The target is a DUF3037 domain-containing protein from Bacteroidota.

Target sequence: MQERHLYEYATIRFVPKVEREEFINVGIVLFSKRCKYLKSLYTIDENKLKLFSSELDMNCLKEGLHVFDRICSGSKEGGMIASMDVPDRFRWLTAVKSSCIQVSRPHPGFSEDLDATLERLFKELVL

Starting nanobody, numbered sequentially along the chain: QWQLVESGGGLVQAGGSLRLSCTASGFAVSNNNMGWYRQTAGNEREWVAFILDYGATVYADSVKGRFTISRDNAKNTVYLQMNSLKPEDTAVYYCATEGDDDDDDDPGALYWGQGTPVTVSS

Folding the sequences together gives this model.
Amino acid sequence: MQERHLYEYATIRFVPKVEREEFINVGIVLFSKRCKYLKSLYTIDENKLKLFSSELDMNCLKEGLHVFDRICSGSKEGGMIASMDVPDRFRWLTAVKSSCIQVSRPHPGFSEDLDATLERLFKELVL
Amino acid sequence: QWQLVESGGGLVQAGGSLRLSCTASGFAVSNNNMGWYRQTAGNEREWVAFILDYGATVYADSVKGRFTISRDNAKNTVYLQMNSLKPEDTAVYYCATEGDDDDDDDPGALYWGQGTPVTVSS
Repeated sequence: MQERHLYEYATIRFVPKVEREEFINVGIVLFSKRCKYLKSLYTIDENKLKLFSSELDMNCLKEGLHVFDRICSGSKEGGMIASMDVPDRFRWLTAVKSSCIQVSRPHPGFSEDLDATLERLFKELVL
Repeated sequence: QWQLVESGGGLVQAGGSLRLSCTASGFAVSNNNMGWYRQTAGNEREWVAFILDYGATVYADSVKGRFTISRDNAKNTVYLQMNSLKPEDTAVYYCATEGDDDDDDDPGALYWGQGTPVTVSS
């Protein structure tokens, strides 16, 4: 058996107007407790987003997505949340709810290579 | 002084069913990701199924639809219900728990029971 690691992922959703209950996946956050792994990938495809919503708030989206970078890396710019241990950071990120960003419930899986899994999930669920 | 004790293994004919049990002591199954691995002779252990602390489950493709993992928090026990057993399910089955390494530099370790053998005859 190659070493396989339990992981959890969630999708990062752009939500232009909560009342419409519509979203587009713009990213993935991937977590493994045993590997102390927490990383995200996201994209801002302006053409796709403009077709989806005429009232795109690009600054809200960019700032919301930059939170994932700071928290995942444990950057000092992420403040108190970025200083927490990896499992707590992941739980905080999956509870994120802002004017334009939501996150899916976590989905478990097993992986031999977490970086490769993050890229595969991103390609399959976001791109 | 944590402990995982598996039981329920045995000999069964193909198409049959078994229910494996894993009783934990020293920690709560509700606070940990719990699961099952299996090992055939000459091979490394392979994961079979896991139940996460919040209740989500994940299964290896080879057992999806046939095996069900569940837990009873009051009995501190995890179960693996194995239905429609095949000869290739023959293995030693190990209960496992992920991580008690909050105060460790260890990148995370699996803790194992002693295993319970399952033989599926054709």

Whenever a mutant is said to rise, fall or hold level, that is a computational estimate, and the structures too are predicted rather than measured.

The first mutant, F50Y in the nanobody's CDR2, ranks lower than the starting design. The original phenylalanine rests against target F110, pairing two nonpolar rings. Tyrosine adds only a hydroxyl, yet the nanobody can no longer be placed on the target with confidence. One possible reading is that the site has little room for a polar group at the ring's tip. The starting design remains the current lead.

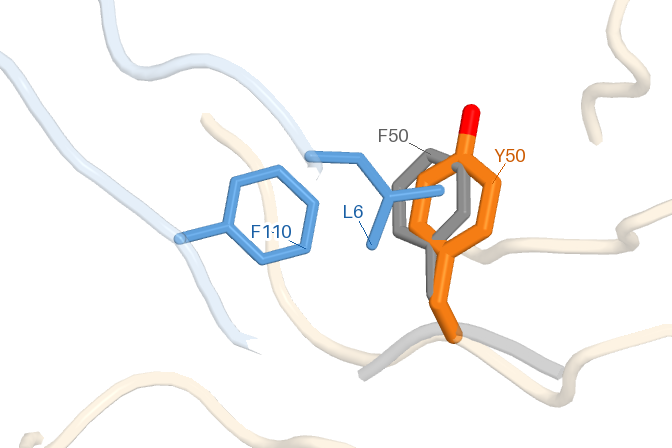
F50Y beside target L6 and F110, with the old side chain in gray, the new one in orange and target residues in blue. The close-ups each come from a single predicted structure, whose polar contacts are dashed; the discussion ignores those that don't recur across predictions.

V58Q, also in CDR2, ranks far lower. Valine lies against target P108 and F110, both of which offer hydrocarbon surfaces. Glutamine is longer, more flexible and ends in an amide that needs hydrogen-bond partners, so it is probably a poor match for this patch. No reliable model of the complex emerges, and the valine stays.

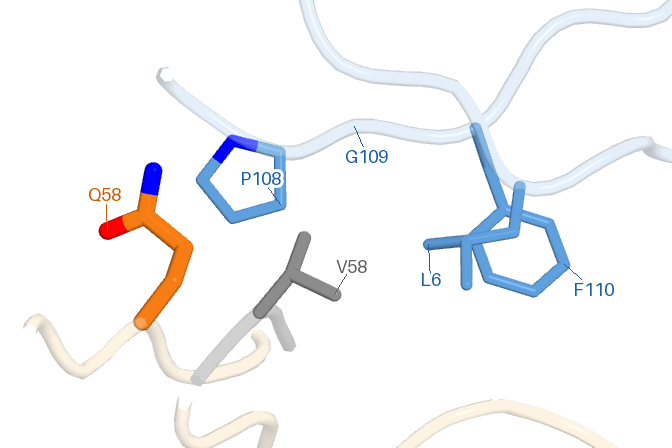
V58Q with target L6, P108, G109 and F110.

In CDR3, G108Q leaves the ranking about where it was. The glycine makes a backbone hydrogen bond to target R34. Glutamine preserves that bond and also lays its side chain against the arginine. There is evidently room for a side chain here, but this one brings no clear benefit and is not kept.

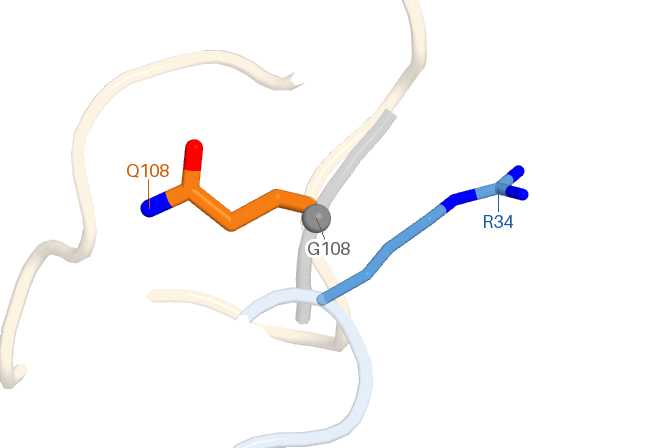
G108Q next to target R34.

The CDR2 replacement A56V ranks level with the current lead. Alanine touches target P108, and valine touches the same residue without reaching any other. The extra methyl groups seem to be tolerated without adding anything useful, so the design continues with alanine.

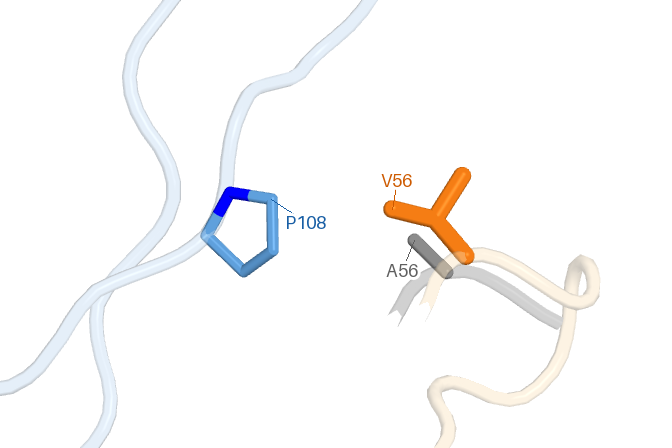
A56V next to target P108.

With F50L, the ranking is essentially unchanged. The modelled complex is different, however: the nanobody sits another way, and where phenylalanine met target F110, leucine meets target M80 and M84. A tie therefore does not show that leucine can do the ring's job. It suggests that the phenylalanine helps determine where the nanobody settles, and F50 is retained.

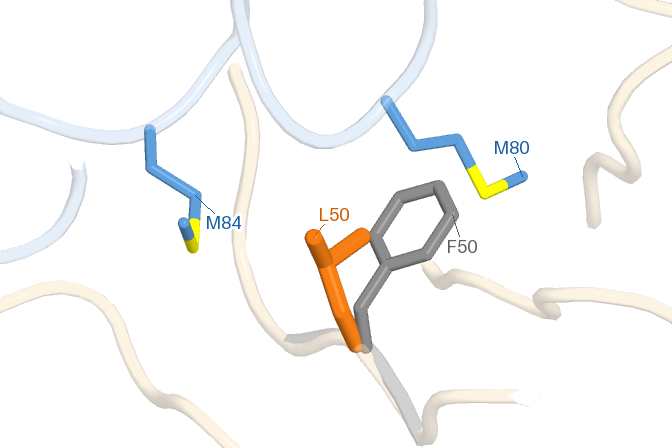
F50L with target M80 and M84, the old binder superimposed on the new pose.

V58I ranks neither higher nor lower to any real degree. Isoleucine maintains the valine's contacts with target P108 and F110 and extends to G109 between them. Set beside the glutamine result, this suggests that a branched, nonpolar side chain is what matters, while an extra carbon makes little difference. The current lead keeps its valine.

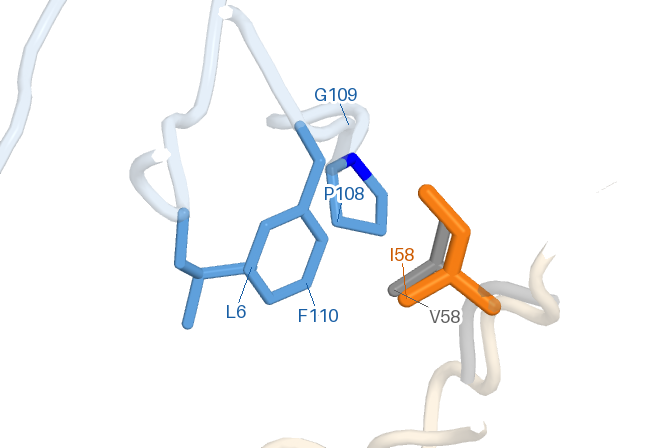
V58I with target L6, P108, G109 and F110.

Over in CDR1, N33F sends the design far lower. The nanobody's asparagine sits against target L6. A phenylalanine might seem a natural partner for a leucine, but this mutant has no dependable predicted arrangement on the target. The ring may be too large for the space, or the amide may help shape the nanobody's own surface. The replacement is dropped.

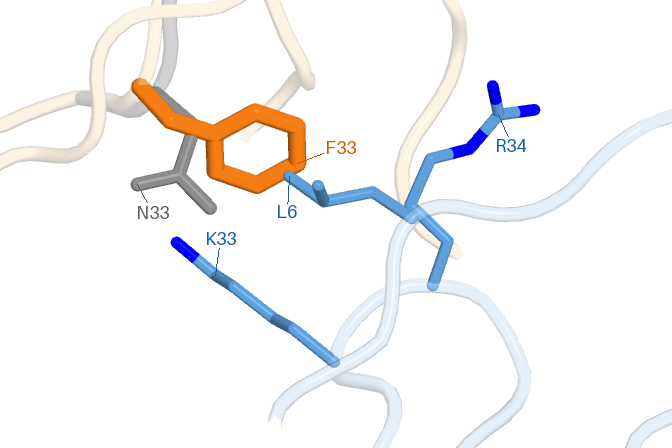
N33F overlaid on the earlier design's pose, near target L6, K33 and R34.

L110E, in CDR3, ranks about the same as the current lead. The leucine leans on target R34, and glutamate holds that contact while adding a salt bridge to it. Opposite charges attract, but both must shed some water to pair up, which may be why the new bridge earns nothing overall. Leucine stays in place.

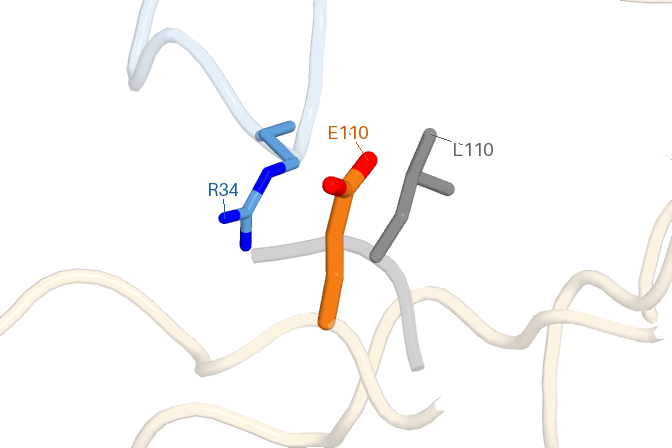
L110E beside target R34.

P107E, in the same loop, ranks higher and becomes the current lead. The proline only grazed target K33, R34, C35 and K36. The glutamate's own surroundings do not explain the gain, since it lands near target E3, another negative charge.

The favorable changes appear elsewhere in CDR3, where nanobody D100 gains a salt bridge with target K33 and nanobody D105 gains a backbone hydrogen bond to target K36. Proline restricts the backbone, so removing it plausibly lets this acidic loop settle against the target's basic residues.

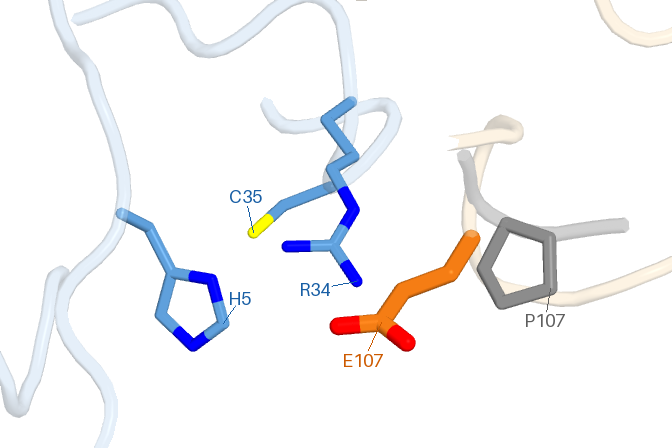
P107E with target H5, R34 and C35.

Built on that lead, the CDR3 mutant E98T ranks far lower. Nanobody E98 was in contact with target R34, and with threonine there the prediction finds no convincing complex. Threonine is shorter, branched and uncharged, so the loss could reflect reach, charge near a basic patch, or support for the base of the loop. The glutamate is kept.

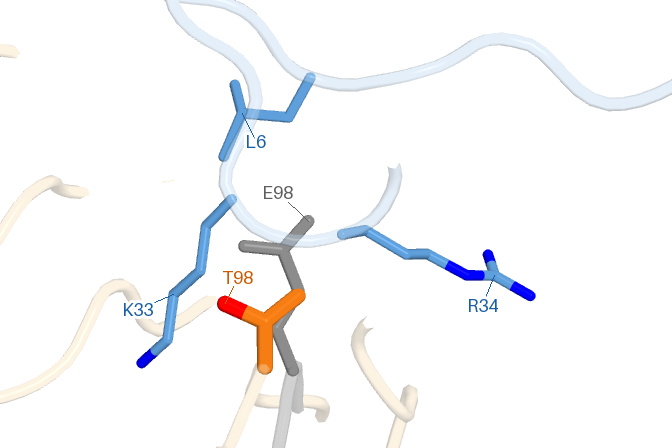
E98T near target L6, K33 and R34.

F50Y, now tested alongside P107E, comes out far lower than the current lead. Tyrosine touches target L6 and F110 just as phenylalanine does, but CDR3 suffers. Nanobody E98 loses contact with target R34, nanobody D100 loses its salt bridge to target K33, and nanobody D103 loses a backbone hydrogen bond to target K36. Accommodating the hydroxyl may shift the neighboring loop. Tyrosine has now ranked lower in both backgrounds, and phenylalanine stays.

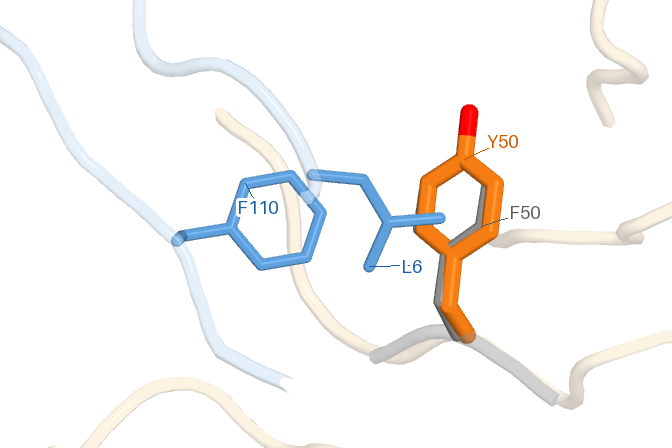
F50Y in the P107E background, with target L6 and F110.

Repeating V58I in this background makes no appreciable difference to the ranking. Here valine already covers target P108, G109 and F110, and isoleucine covers the same stretch. The contact between nanobody E98 and target R34 disappears at no evident cost. With nothing gained, the replacement is set aside.

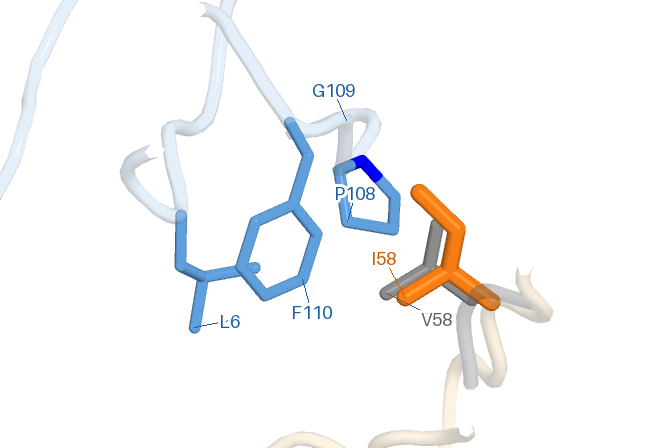
V58I in the P107E background, with target L6, P108, G109 and F110.

Y54W, in CDR2, moves the design higher and joins P107E in the current lead. Tyrosine hydrogen-bonded to target E8 and lay against E8, R91 and P106. Tryptophan, whose ring NH is also a donor, still bonds to E8 and rests on P106.

The other tyrosine contacts go, as do the salt bridge from nanobody D53 to target R91, the contact of nanobody E98 with target R34, and the backbone hydrogen bond from nanobody D103 to target K36. The broader ring may suit the proline's surface, but the contacts alone do not account for the improvement.

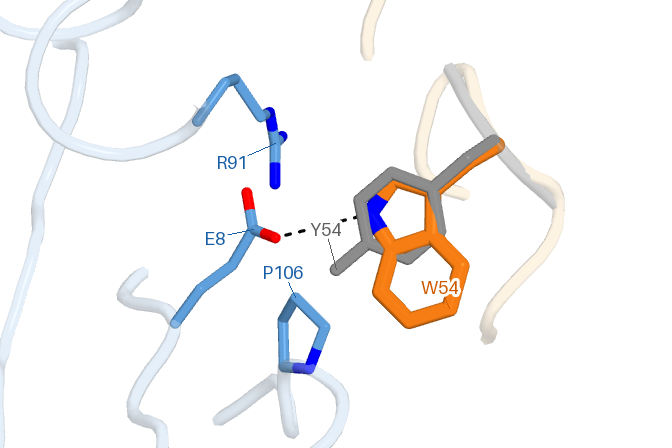
Y54W with target E8, R91 and P106.

The mutant E98L ranks far lower and is discarded. In the current lead, the glutamate only brushes target L6, K33 and R34, yet leucine leaves the complex without a trustworthy model. Such faint contacts hardly explain so large a fall. Since threonine and leucine both remove the carboxylate, a reasonable inference is that this group helps organize CDR3 or complements the positive charge nearby.

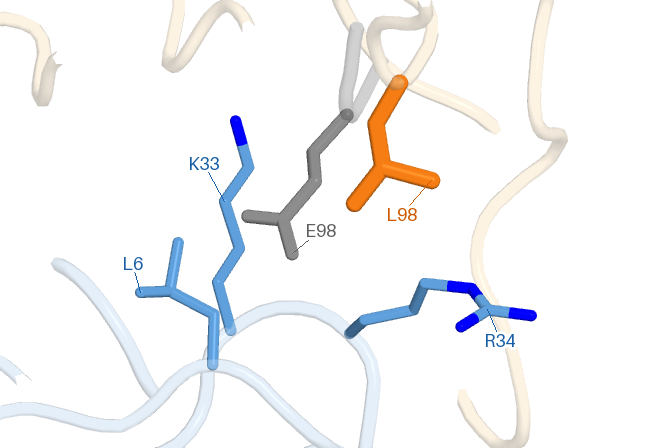
E98L overlaid on the earlier design's pose, near target L6, K33 and R34.

L52E puts the design far lower than the current lead. This CDR2 leucine nestles among target L6, E8 and P108. Glutamate would bring a negative charge into a largely nonpolar spot, right beside the acidic target E8. Burial and repulsion could both contribute, though the mutant's placement is too uncertain to tell. Leucine is retained.

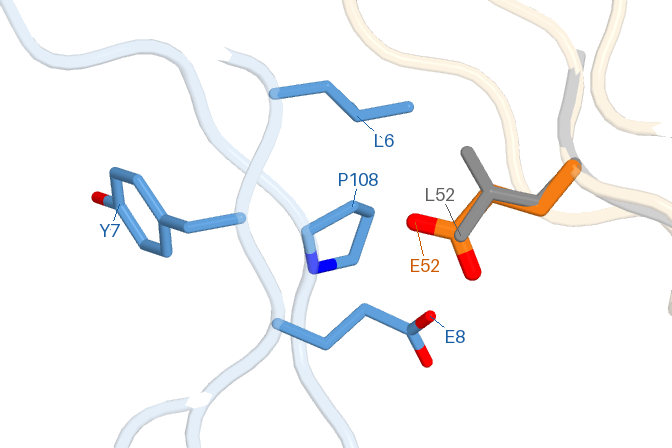
L52E overlaid on the earlier design's pose, with target L6, Y7, E8 and P108.

G108I ranks higher, and the replacement is carried forward. Glycine offered only a hydrogen bond between its backbone and that of target R34. Isoleucine preserves it, adds further backbone hydrogen bonding to R34, and packs against target K33 and R34. Elsewhere, nanobody W54 comes to rest on target E8, and nanobody E98 regains its contact with target R34.

Lysine and arginine have long hydrocarbon stems beneath their charged tips, and isoleucine probably fits these better than the flexible, polar glutamine did. The two replacements were made in different backgrounds, however, so the comparison is loose.

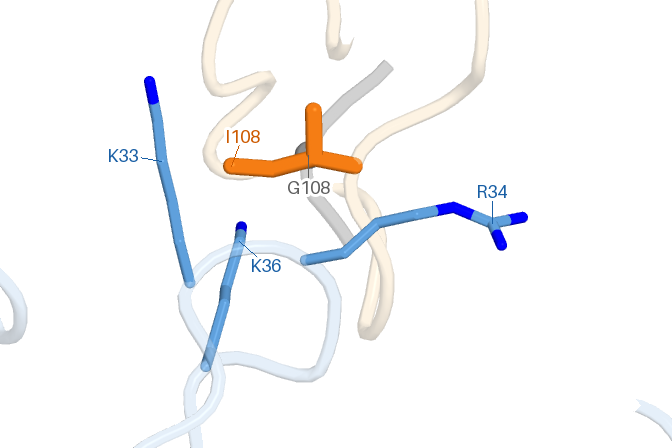
G108I with target K33, R34 and K36.

The best design overall is Y54W/P107E/G108I, which ranks far higher than the starting nanobody and has a confidently predicted interface.

Final sequence: QWQLVESGGGLVQAGGSLRLSCTASGFAVSNNNMGWYRQTAGNEREWVAFILDWGATVYADSVKGRFTISRDNAKNTVYLQMNSLKPEDTAVYYCATEGDDDDDDDEIALYWGQGTPVTVSS

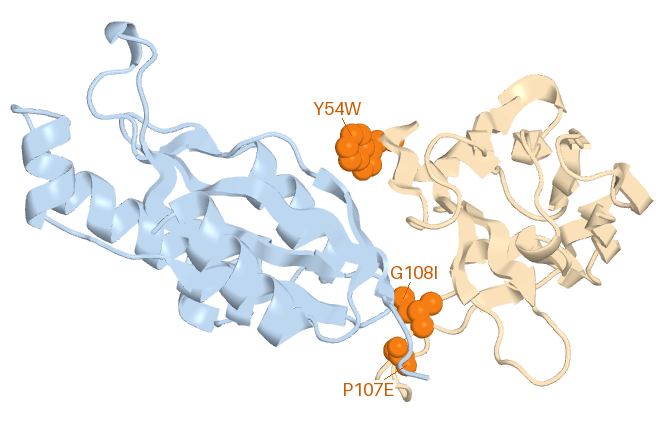
The whole final complex, with the target in pale blue, the binder in pale orange and the Y54W/P107E/G108I side chains as orange spheres.

The predictions favor a binder that covers two kinds of surface on this target. One is the mostly nonpolar patch of target L6, P106, P108 and F110, met by nanobody F50, L52, W54, A56 and V58, with help from N33 and framework W47. Among the nanobody side chains tried, phenylalanine at position 50 best preserves the modelled interface, leucine suits 52, and tryptophan is preferred at 54, where it combines a broad ring with a hydrogen bond to target E8. Alanine or valine serves at 56, and valine or isoleucine at 58.

The other surface is the basic stretch of target K33, R34 and K36, met by CDR3. In the final model, nanobody D101 forms a salt bridge with K36, nanobody D102 and D105 make backbone hydrogen bonds to it, and nanobody E98, E107, I108 and L110 gather around R34. Here the predictions favor glutamate at 98, glutamate over proline at 107, and a branched hydrophobic side chain at 108 that leaves the backbone bond to R34 intact. Position 110 accepts leucine or glutamate.

They argue against a bulky ring at nanobody position 33, an added hydroxyl at 50, a negative charge at 52, a polar amide at 58 and loss of the acid at 98. An extra contact or salt bridge is not enough by itself to lift a design, so each replacement is best judged by what happens across the whole predicted interface.